Improving a nanobody against a DUF2188 domain

A surface that mixes exposed hydrocarbon with charged and polar groups poses a double problem: a binder must cover the greasy patches while replacing the hydrogen bonds to water that it takes from their neighbors. The target here, a DUF2188 domain-containing protein from Kitasatospora, offers such a surface, built largely from loops and strands. The binder is a nanobody, with three variable loops, CDR1 to CDR3, on a conserved framework.

Target sequence: MSDSEHAEHATGYYYVDTLRTLQDNTPIWGVRRPDGSWRMEMGTAEMHVRRDHAERSAGQLNQINNLTPPQV

Starting nanobody: QVQLVESGGGLVQAGGSLKVSCAASGRTSGIQLTAWFRQAPGKEREFVSGILSTGSIDYADSVKGRFTISRDNTKNTVSLQMDSLKPEDTAVYYCAALVYVRDPSGYEETEDYWGQGTQVTVSS

Predicted structure:
Amino acid sequence: MSDSEHAEHATGYYYVDTLRTLQDNTPIWGVRRPDGSWRMEMGTAEMHVRRDHAERSAGQLNQINNLTPPQV
Amino acid sequence: QVQLVESGGGLVQAGGSLKVSCAASGRTSGIQLTAWFRQAPGKEREFVSGILSTGSIDYADSVKGRFTISRDNTKNTVSLQMDSLKPEDTAVYYCAALVYVRDPSGYEETEDYWGQGTQVTVSS
């Protein structure tokens, strides 16, 4: 994996994106960093089965870092 | 290269309890998430509970407070303790594991594995 391969996902803020889709089409949600790379915890990508938990994580990270994602 | 086998399903009266277990074998060291899903007849499969390799735990709102997920790493087993069971909990319960596969492209190369399911029936 190269960090430059995430540049097309760079937005300047944290946001939720689909990390992986399971065989039954269940999405697993991750959190993208401002540079477009996936947020990692303890050597593994942050992942959530519940989208609302992923959204809470991204929101808290933006708040802590004084980032304002665009509305709607 | 992970095999999952569910066990512990059965018939129980409403208000009762049941424990289902998911035993993993094979290359289990790469498991990042083990999750329980359920599917009732005529309904779409729905998420029930999951546990991450980090130890973080999640529940669907409909089971929170009644179901408890736990993991025994020495037995490679994830269990779901189901208390205060209701007829609407009747379903086939499936466990699934999301596993990192070693690949030059990184962690985006994962595979999901599923067990055969175990039937849970809650009578009124």

Residues are numbered sequentially along each chain, without an antibody numbering scheme. All structures and binding effects here are computed, so experiments might tell a different story. Each variant is made from the best design so far, the incumbent, and compared with it. Substitutions are always in the nanobody.

The first variant is L33F, in CDR1, where the leucine rests against the target's V49. The substitution is predicted to be deleterious. The phenylalanine keeps V49 and also reaches the target's I28, but its rigid ring may fit the space less comfortably than leucine does. Touching more of the target need not mean fitting it better.

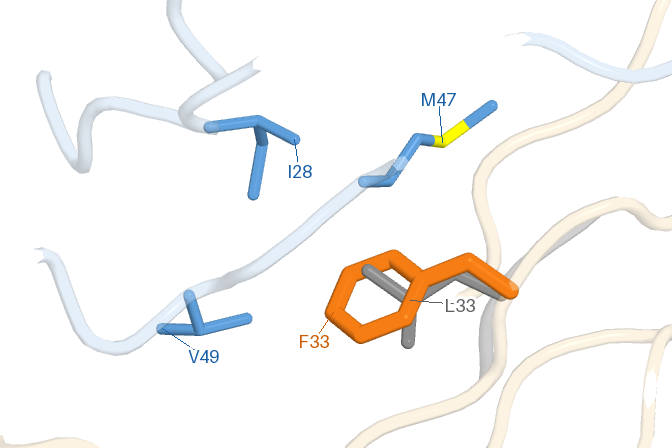
L33F beside target I28, M47 and V49, with the old side chain in gray, the new one in orange and target residues in blue. Only one of the repeated predictions is pictured each time, with dashes for its possible hydrogen bonds; the discussion ignores those that don't recur across predictions.

L33R replaces the same leucine, next to target V49, with a long, charged side chain. It is predicted to destabilize the complex severely, and no reliable binding arrangement emerges. Burying a charge among nonpolar groups is a likely cost. L33 stays.

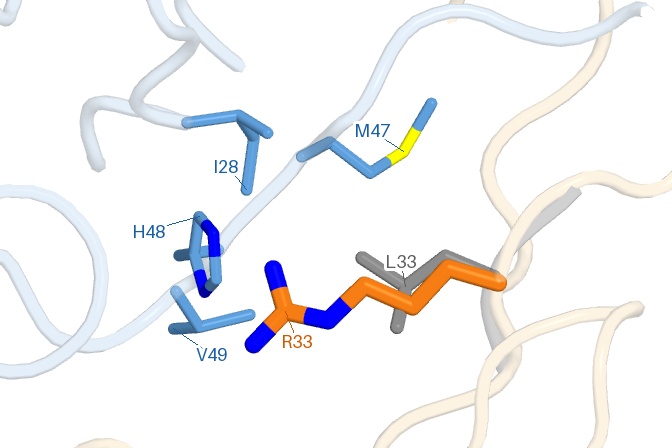
L33R laid onto the earlier design's pose, near target I28, M47, H48 and V49.

In CDR3, T110 hydrogen-bonds to the target's R20 through both its backbone and its side chain. T110D is predicted to be neutral and is not kept. The aspartate retains the backbone bond and lies against R20, but forms no salt bridge. Opposite charges apparently gain little from proximity alone.

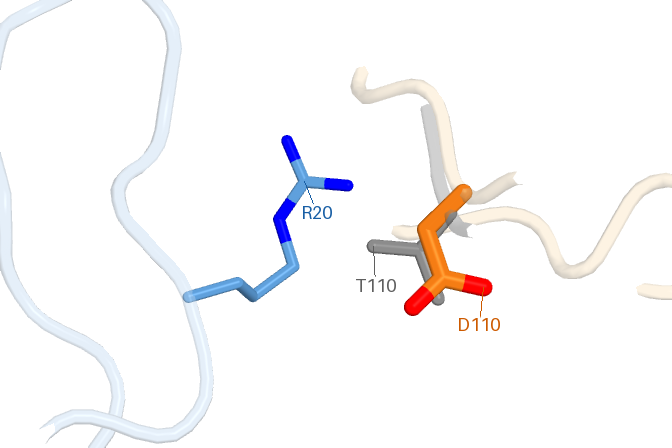
T110D with target R20.

Nearby, the nanobody's D112 forms a salt bridge with target R20, lies against L22 and Q23, and exchanges hydrogen bonds with Q23 that involve both backbones. D112N falls far behind in the prediction, leaving the binding mode uncertain. Asparagine has nearly the same shape as aspartate but no charge, which suggests that the carboxylate is an anchor.

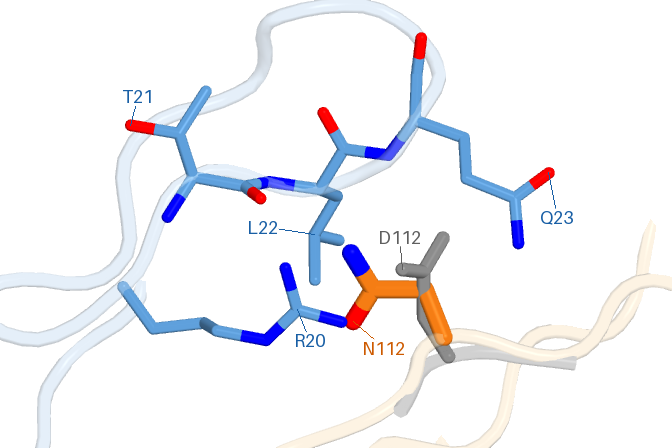
D112N laid onto the earlier design's pose, near target R20, T21, L22 and Q23.

L52G/Y59N alters CDR2, where L52 touches the target's M47 and the backbone of Y59 hydrogen-bonds to the target's R50. The predicted effect is negative. N59 preserves the backbone bond, while G52 loses hold of M47. Glycine may also loosen the loop, though the two substitutions cannot be judged separately.

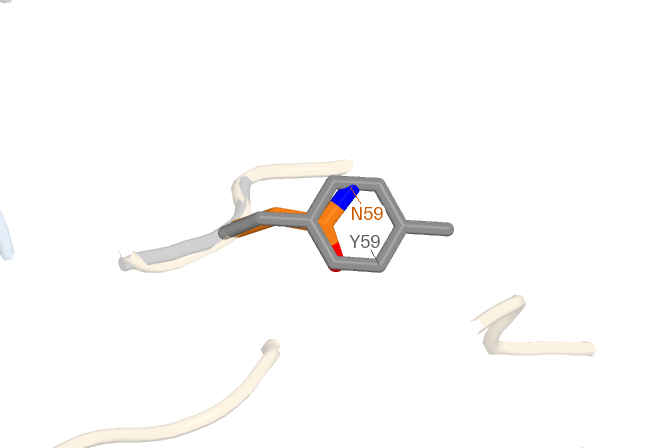
Y59N, with no target residue close enough to be drawn.

Y100L/D112V pairs two CDR3 changes. Y100 has no lasting contact with the target, whereas D112 holds target R20, L22 and Q23. The variant underperforms badly in silico and cannot be placed reliably on the target. Valine offers neither charge nor side-chain hydrogen bonds, so the result agrees with D112N, although Y100L may contribute.

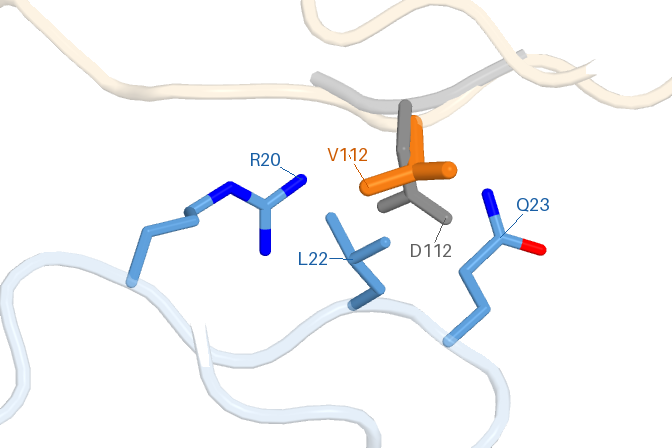
D112V laid onto the earlier design's pose, near target R20, L22 and Q23.

P104L changes another CDR3 residue that makes no consistent contact with the target. The prediction is essentially unchanged. Leucine does not engage the target either, and the loop seems not to depend on proline's rigidity. The starting design remains the incumbent.

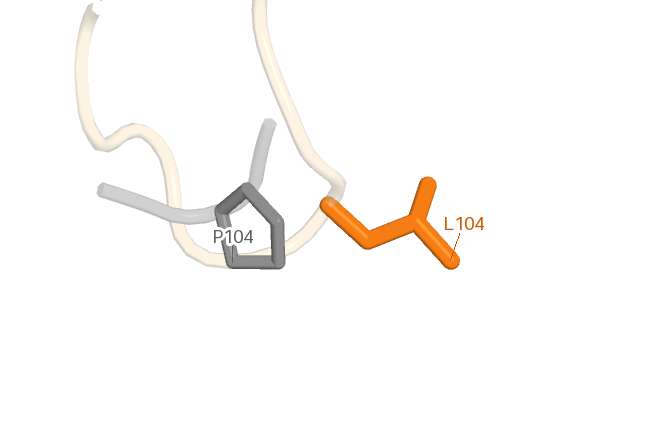
P104L, with the old binder laid onto the new pose and no target residue close enough to be drawn.

Y59R/T110K introduces positive charges at positions that hydrogen-bond to target arginines, R50 and R20 respectively. This pair is predicted to destabilize the complex. Both backbone bonds survive, but K110 lies against R20 without threonine's side-chain bond, and the nanobody's L33 loses target V49. Repulsion between like charges is a plausible cause.

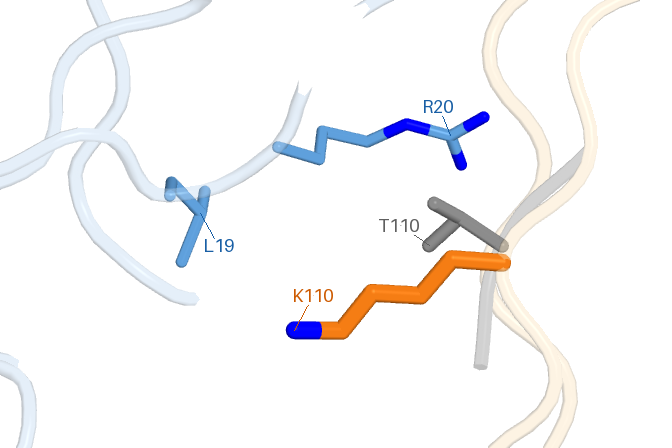
T110K with target L19 and R20.

T54Y/Y100H combines a change in CDR2, where T54 touches the target's M42, with one at the non-contacting Y100. It comes out ahead in the prediction and becomes the incumbent. Y54 spreads across target E41, M42 and T44, while H100 stays clear of the target. Elsewhere, the nanobody's Q32 loses a hydrogen bond to T44, and L33 loses V49. A broad ring with a polar tip should suit this partly polar loop, but neither substitution is tested alone, and both are carried forward.

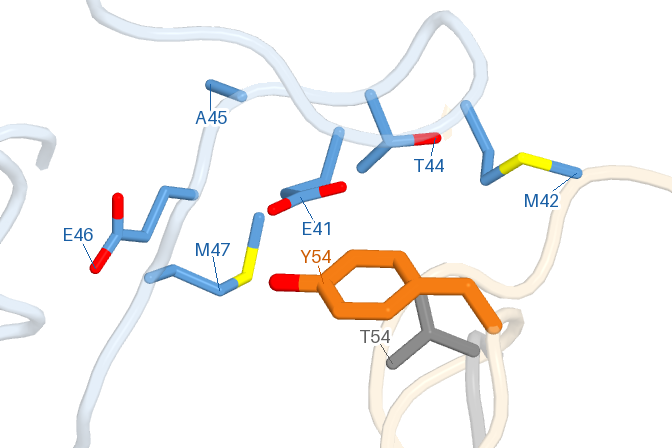
T54Y beside target E41, M42, T44, A45, E46 and M47.

L98, in CDR3, sits against the target's R20 and M47. L98I has no appreciable predicted effect and is set aside. Isoleucine keeps R20 and trades M47 for target L22 and I28, apparently exchanging one nonpolar contact surface for another of similar worth.

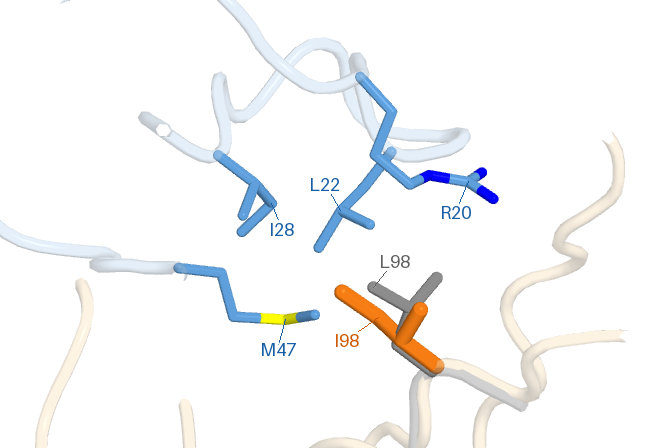
L98I among target R20, L22, I28 and M47.

Y59R now appears alone, at the position whose backbone binds target R50. It is predicted to be neutral, so Y59 stays. The bond persists, as expected of one that does not use the side chain. This points toward T110K as the liability in the earlier pair, although the incumbent has changed since then.

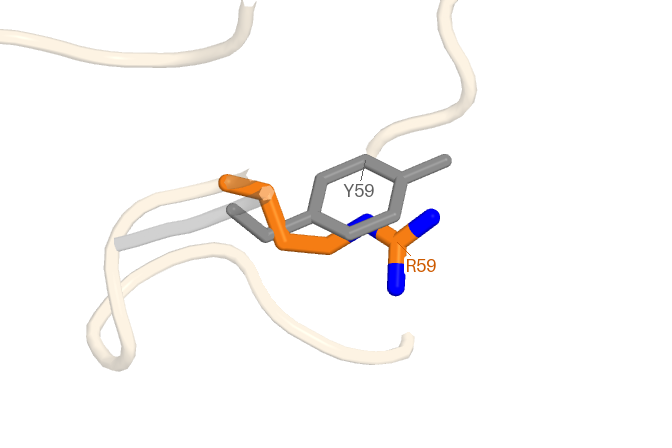
Y59R, with no target residue near enough to be shown.

Q32Y/T110W puts aromatic rings at Q32, which in CDR1 touches target T44 and M47, and at T110, the hydrogen-bonding partner of target R20. The predicted effect is strongly negative. Y32 keeps the same neighbors, and W110 retains the backbone bond while lying against R20 and M47. Threonine's side-chain bond is gone, but T110D loses it without penalty, so crowding by one or both rings is a likelier explanation.

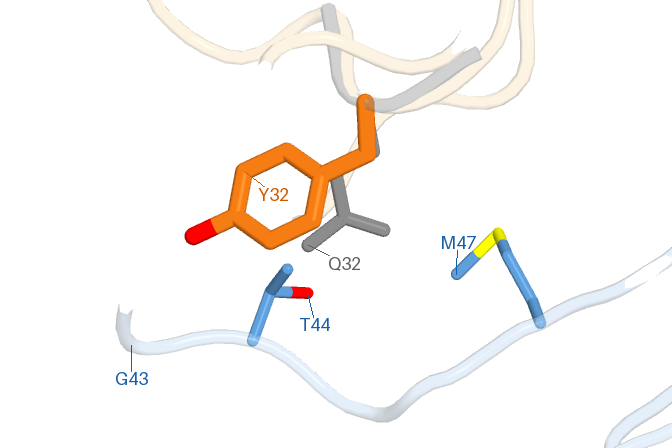
Q32Y with target G43, T44 and M47.

Q32L/L98E changes two residues that share the target's M47, with Q32 also touching T44 and L98 also touching R20. The variant is predicted to be highly deleterious, and no dependable binding geometry is found. Glutamate might in principle pair with R20, but it would put a charge where leucine and isoleucine meet nonpolar groups. The share due to Q32L is unknown.

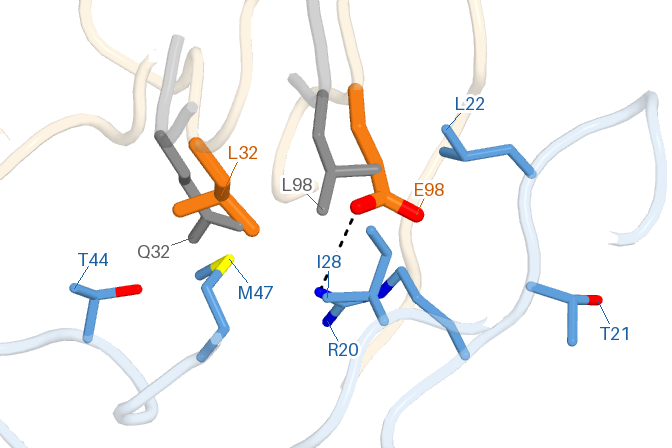
Q32L/L98E with target R20, T21, L22, I28, T44 and M47.

Back in CDR2, D58 lies against the target's R50 and H53 and hydrogen-bonds to H53. D58E is predicted to stabilize the complex and joins the incumbent. Glutamate keeps those contacts, reaches target H48, and adds hydrogen bonds to the backbone of V49 and R50. Its extra methylene probably brings the carboxylate within range of backbone NH groups that aspartate cannot reach.

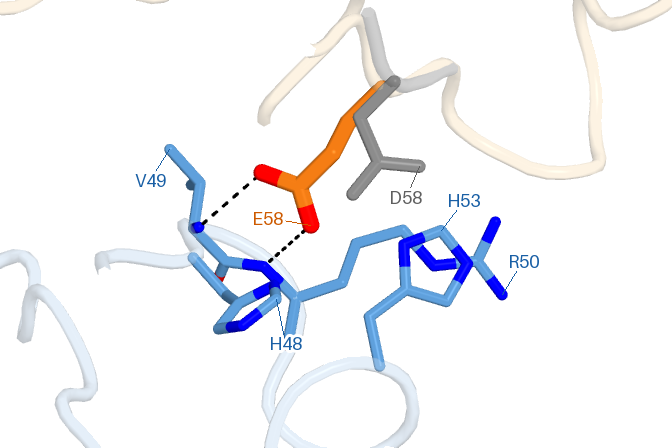
D58E with target H48, V49, R50 and H53.

D112E applies the same lengthening to the aspartate that binds target R20, L22 and Q23. It underperforms in silico. The salt bridge survives, but the hydrogen bond from the residue's own backbone to Q23 disappears. The nanobody's L33 and L98 both lose target M47, L98 picks up L22, and framework R45 loses a salt bridge with target D24. The longer side chain seems to displace its surroundings, so length matters here as well as charge.

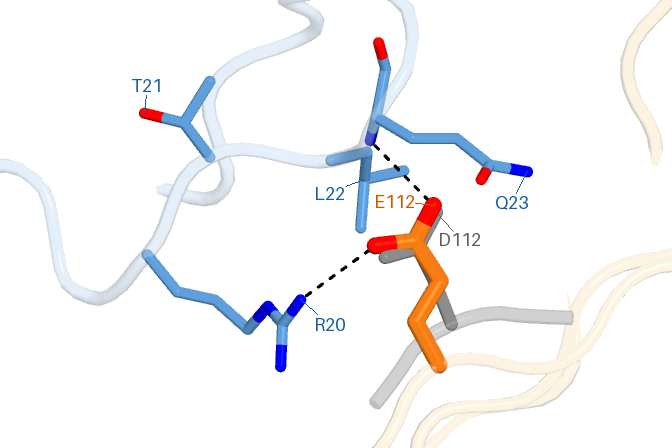
D112E with target R20, T21, L22 and Q23.

L98Y/D112N changes two neighbors of target R20: the leucine that also touches M47, and the aspartate that supplies the salt bridge. A large destabilization is predicted, with no trustworthy placement on the target. Since D112N alone does comparable damage in the starting design, little can be learned about tyrosine at 98.

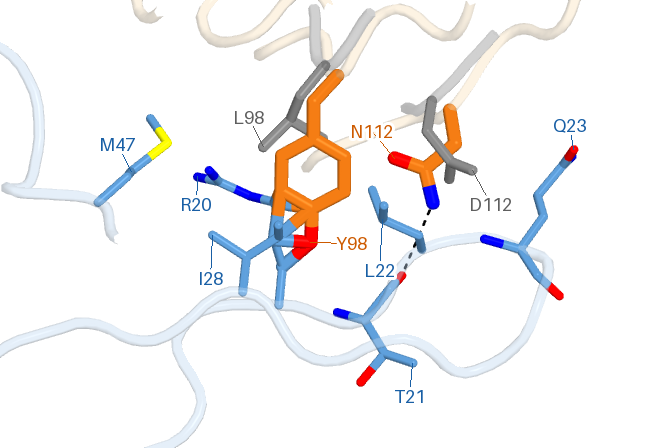
L98Y/D112N with target R20, T21, L22, Q23, I28 and M47.

L52T puts a smaller, more polar residue in place of the CDR2 leucine that touches target M47. It is predicted to be beneficial and is carried forward. Threonine only grazes M47, and the nanobody's E58 no longer lies against target R50, though it keeps its hydrogen bonds. The contacts do not explain the gain. One possibility is that a compact, branched side chain relieves crowding while supporting the loop better than glycine would.

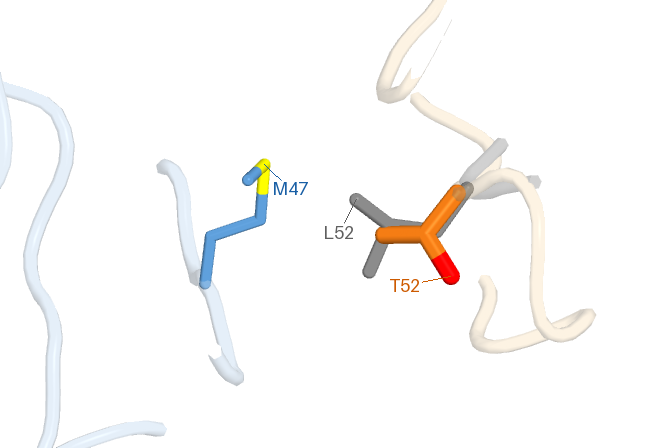
L52T with target M47.

T52H/E58G replaces that threonine, at the edge of target M47, and the glutamate bonded to target V49, R50 and H53. The pair comes out far behind in the prediction, with its binding mode unresolved. Glycine cannot make any of glutamate's side-chain bonds, and histidine restores bulk at 52. Either could be responsible.

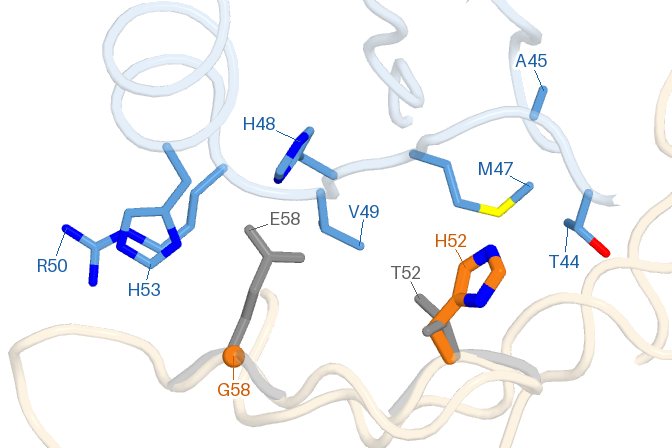
T52H/E58G laid onto the earlier design's pose, near target T44, A45, M47, H48, V49, R50 and H53.

Q32F/E111Y changes the glutamine beside target T44 and M47, together with a CDR3 glutamate that only brushes target R20. The predicted effect is negative. Each ring keeps its predecessor's contacts, but the nanobody's L98 moves from target M47 to L22, T110 settles against R20, and D112 loses its salt bridge. That loss is a likely cause, though it cannot be assigned to either substitution.

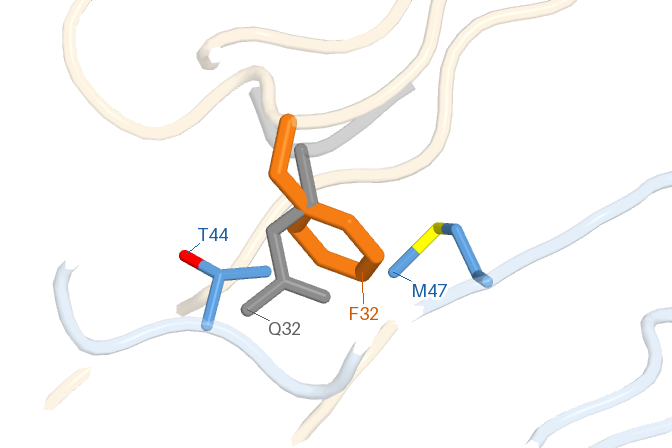
Q32F with target T44 and M47.

The best design overall carries L52T/T54Y/D58E/Y100H. It far outperforms the starting nanobody in silico, and its interface is modelled with confidence.

Final nanobody: QVQLVESGGGLVQAGGSLKVSCAASGRTSGIQLTAWFRQAPGKEREFVSGITSYGSIEYADSVKGRFTISRDNTKNTVSLQMDSLKPEDTAVYYCAALVHVRDPSGYEETEDYWGQGTQVTVSS

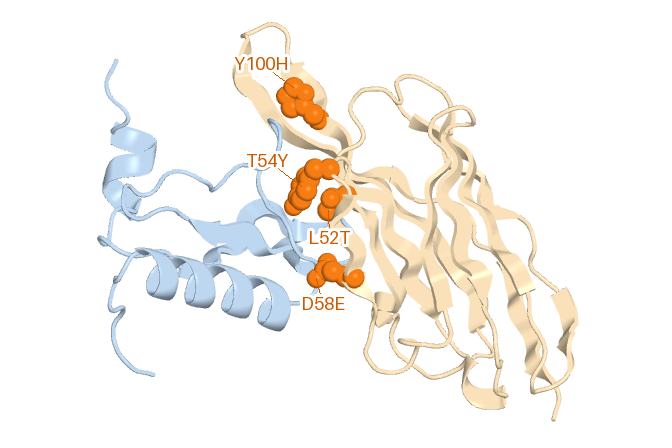
The final complex, with the target in pale blue, the nanobody in pale orange and the side chains that differ from the start as orange spheres.

Against this target, the predictions favor two acidic anchors, each of a particular length. Nanobody position 112 wants aspartate, to pair with target R20 while staying bonded to Q23. Position 58 wants glutamate, to reach the backbone of target V49 and R50 as well as H53. Position 52 does best with a compact threonine. Tyrosine at 54, adopted together with H100, covers the target loop from E41 to E46 and, in the final model, hydrogen-bonds to the backbone of M47.

Around target M47, the predictions favor moderately sized aliphatic residues: leucine at 33, and leucine or isoleucine at 98. Every variant replacing Q32 falls behind, though none tests it alone. Positions 59 and 110 supply backbone hydrogen bonds to target R50 and R20, and tolerate arginine and aspartate respectively. The framework also takes part, although it is never varied: F37, F47 and W114 provide aromatic contacts, while R45 and D61 pair with target D24 and R50.

The changes to avoid, by these predictions, are neutralizing or lengthening D112 and putting a ring or an arginine at 33. Paired substitutions also warn, less firmly, against charge at 98, lysine or tryptophan at 110, and glycine at 52 or 58.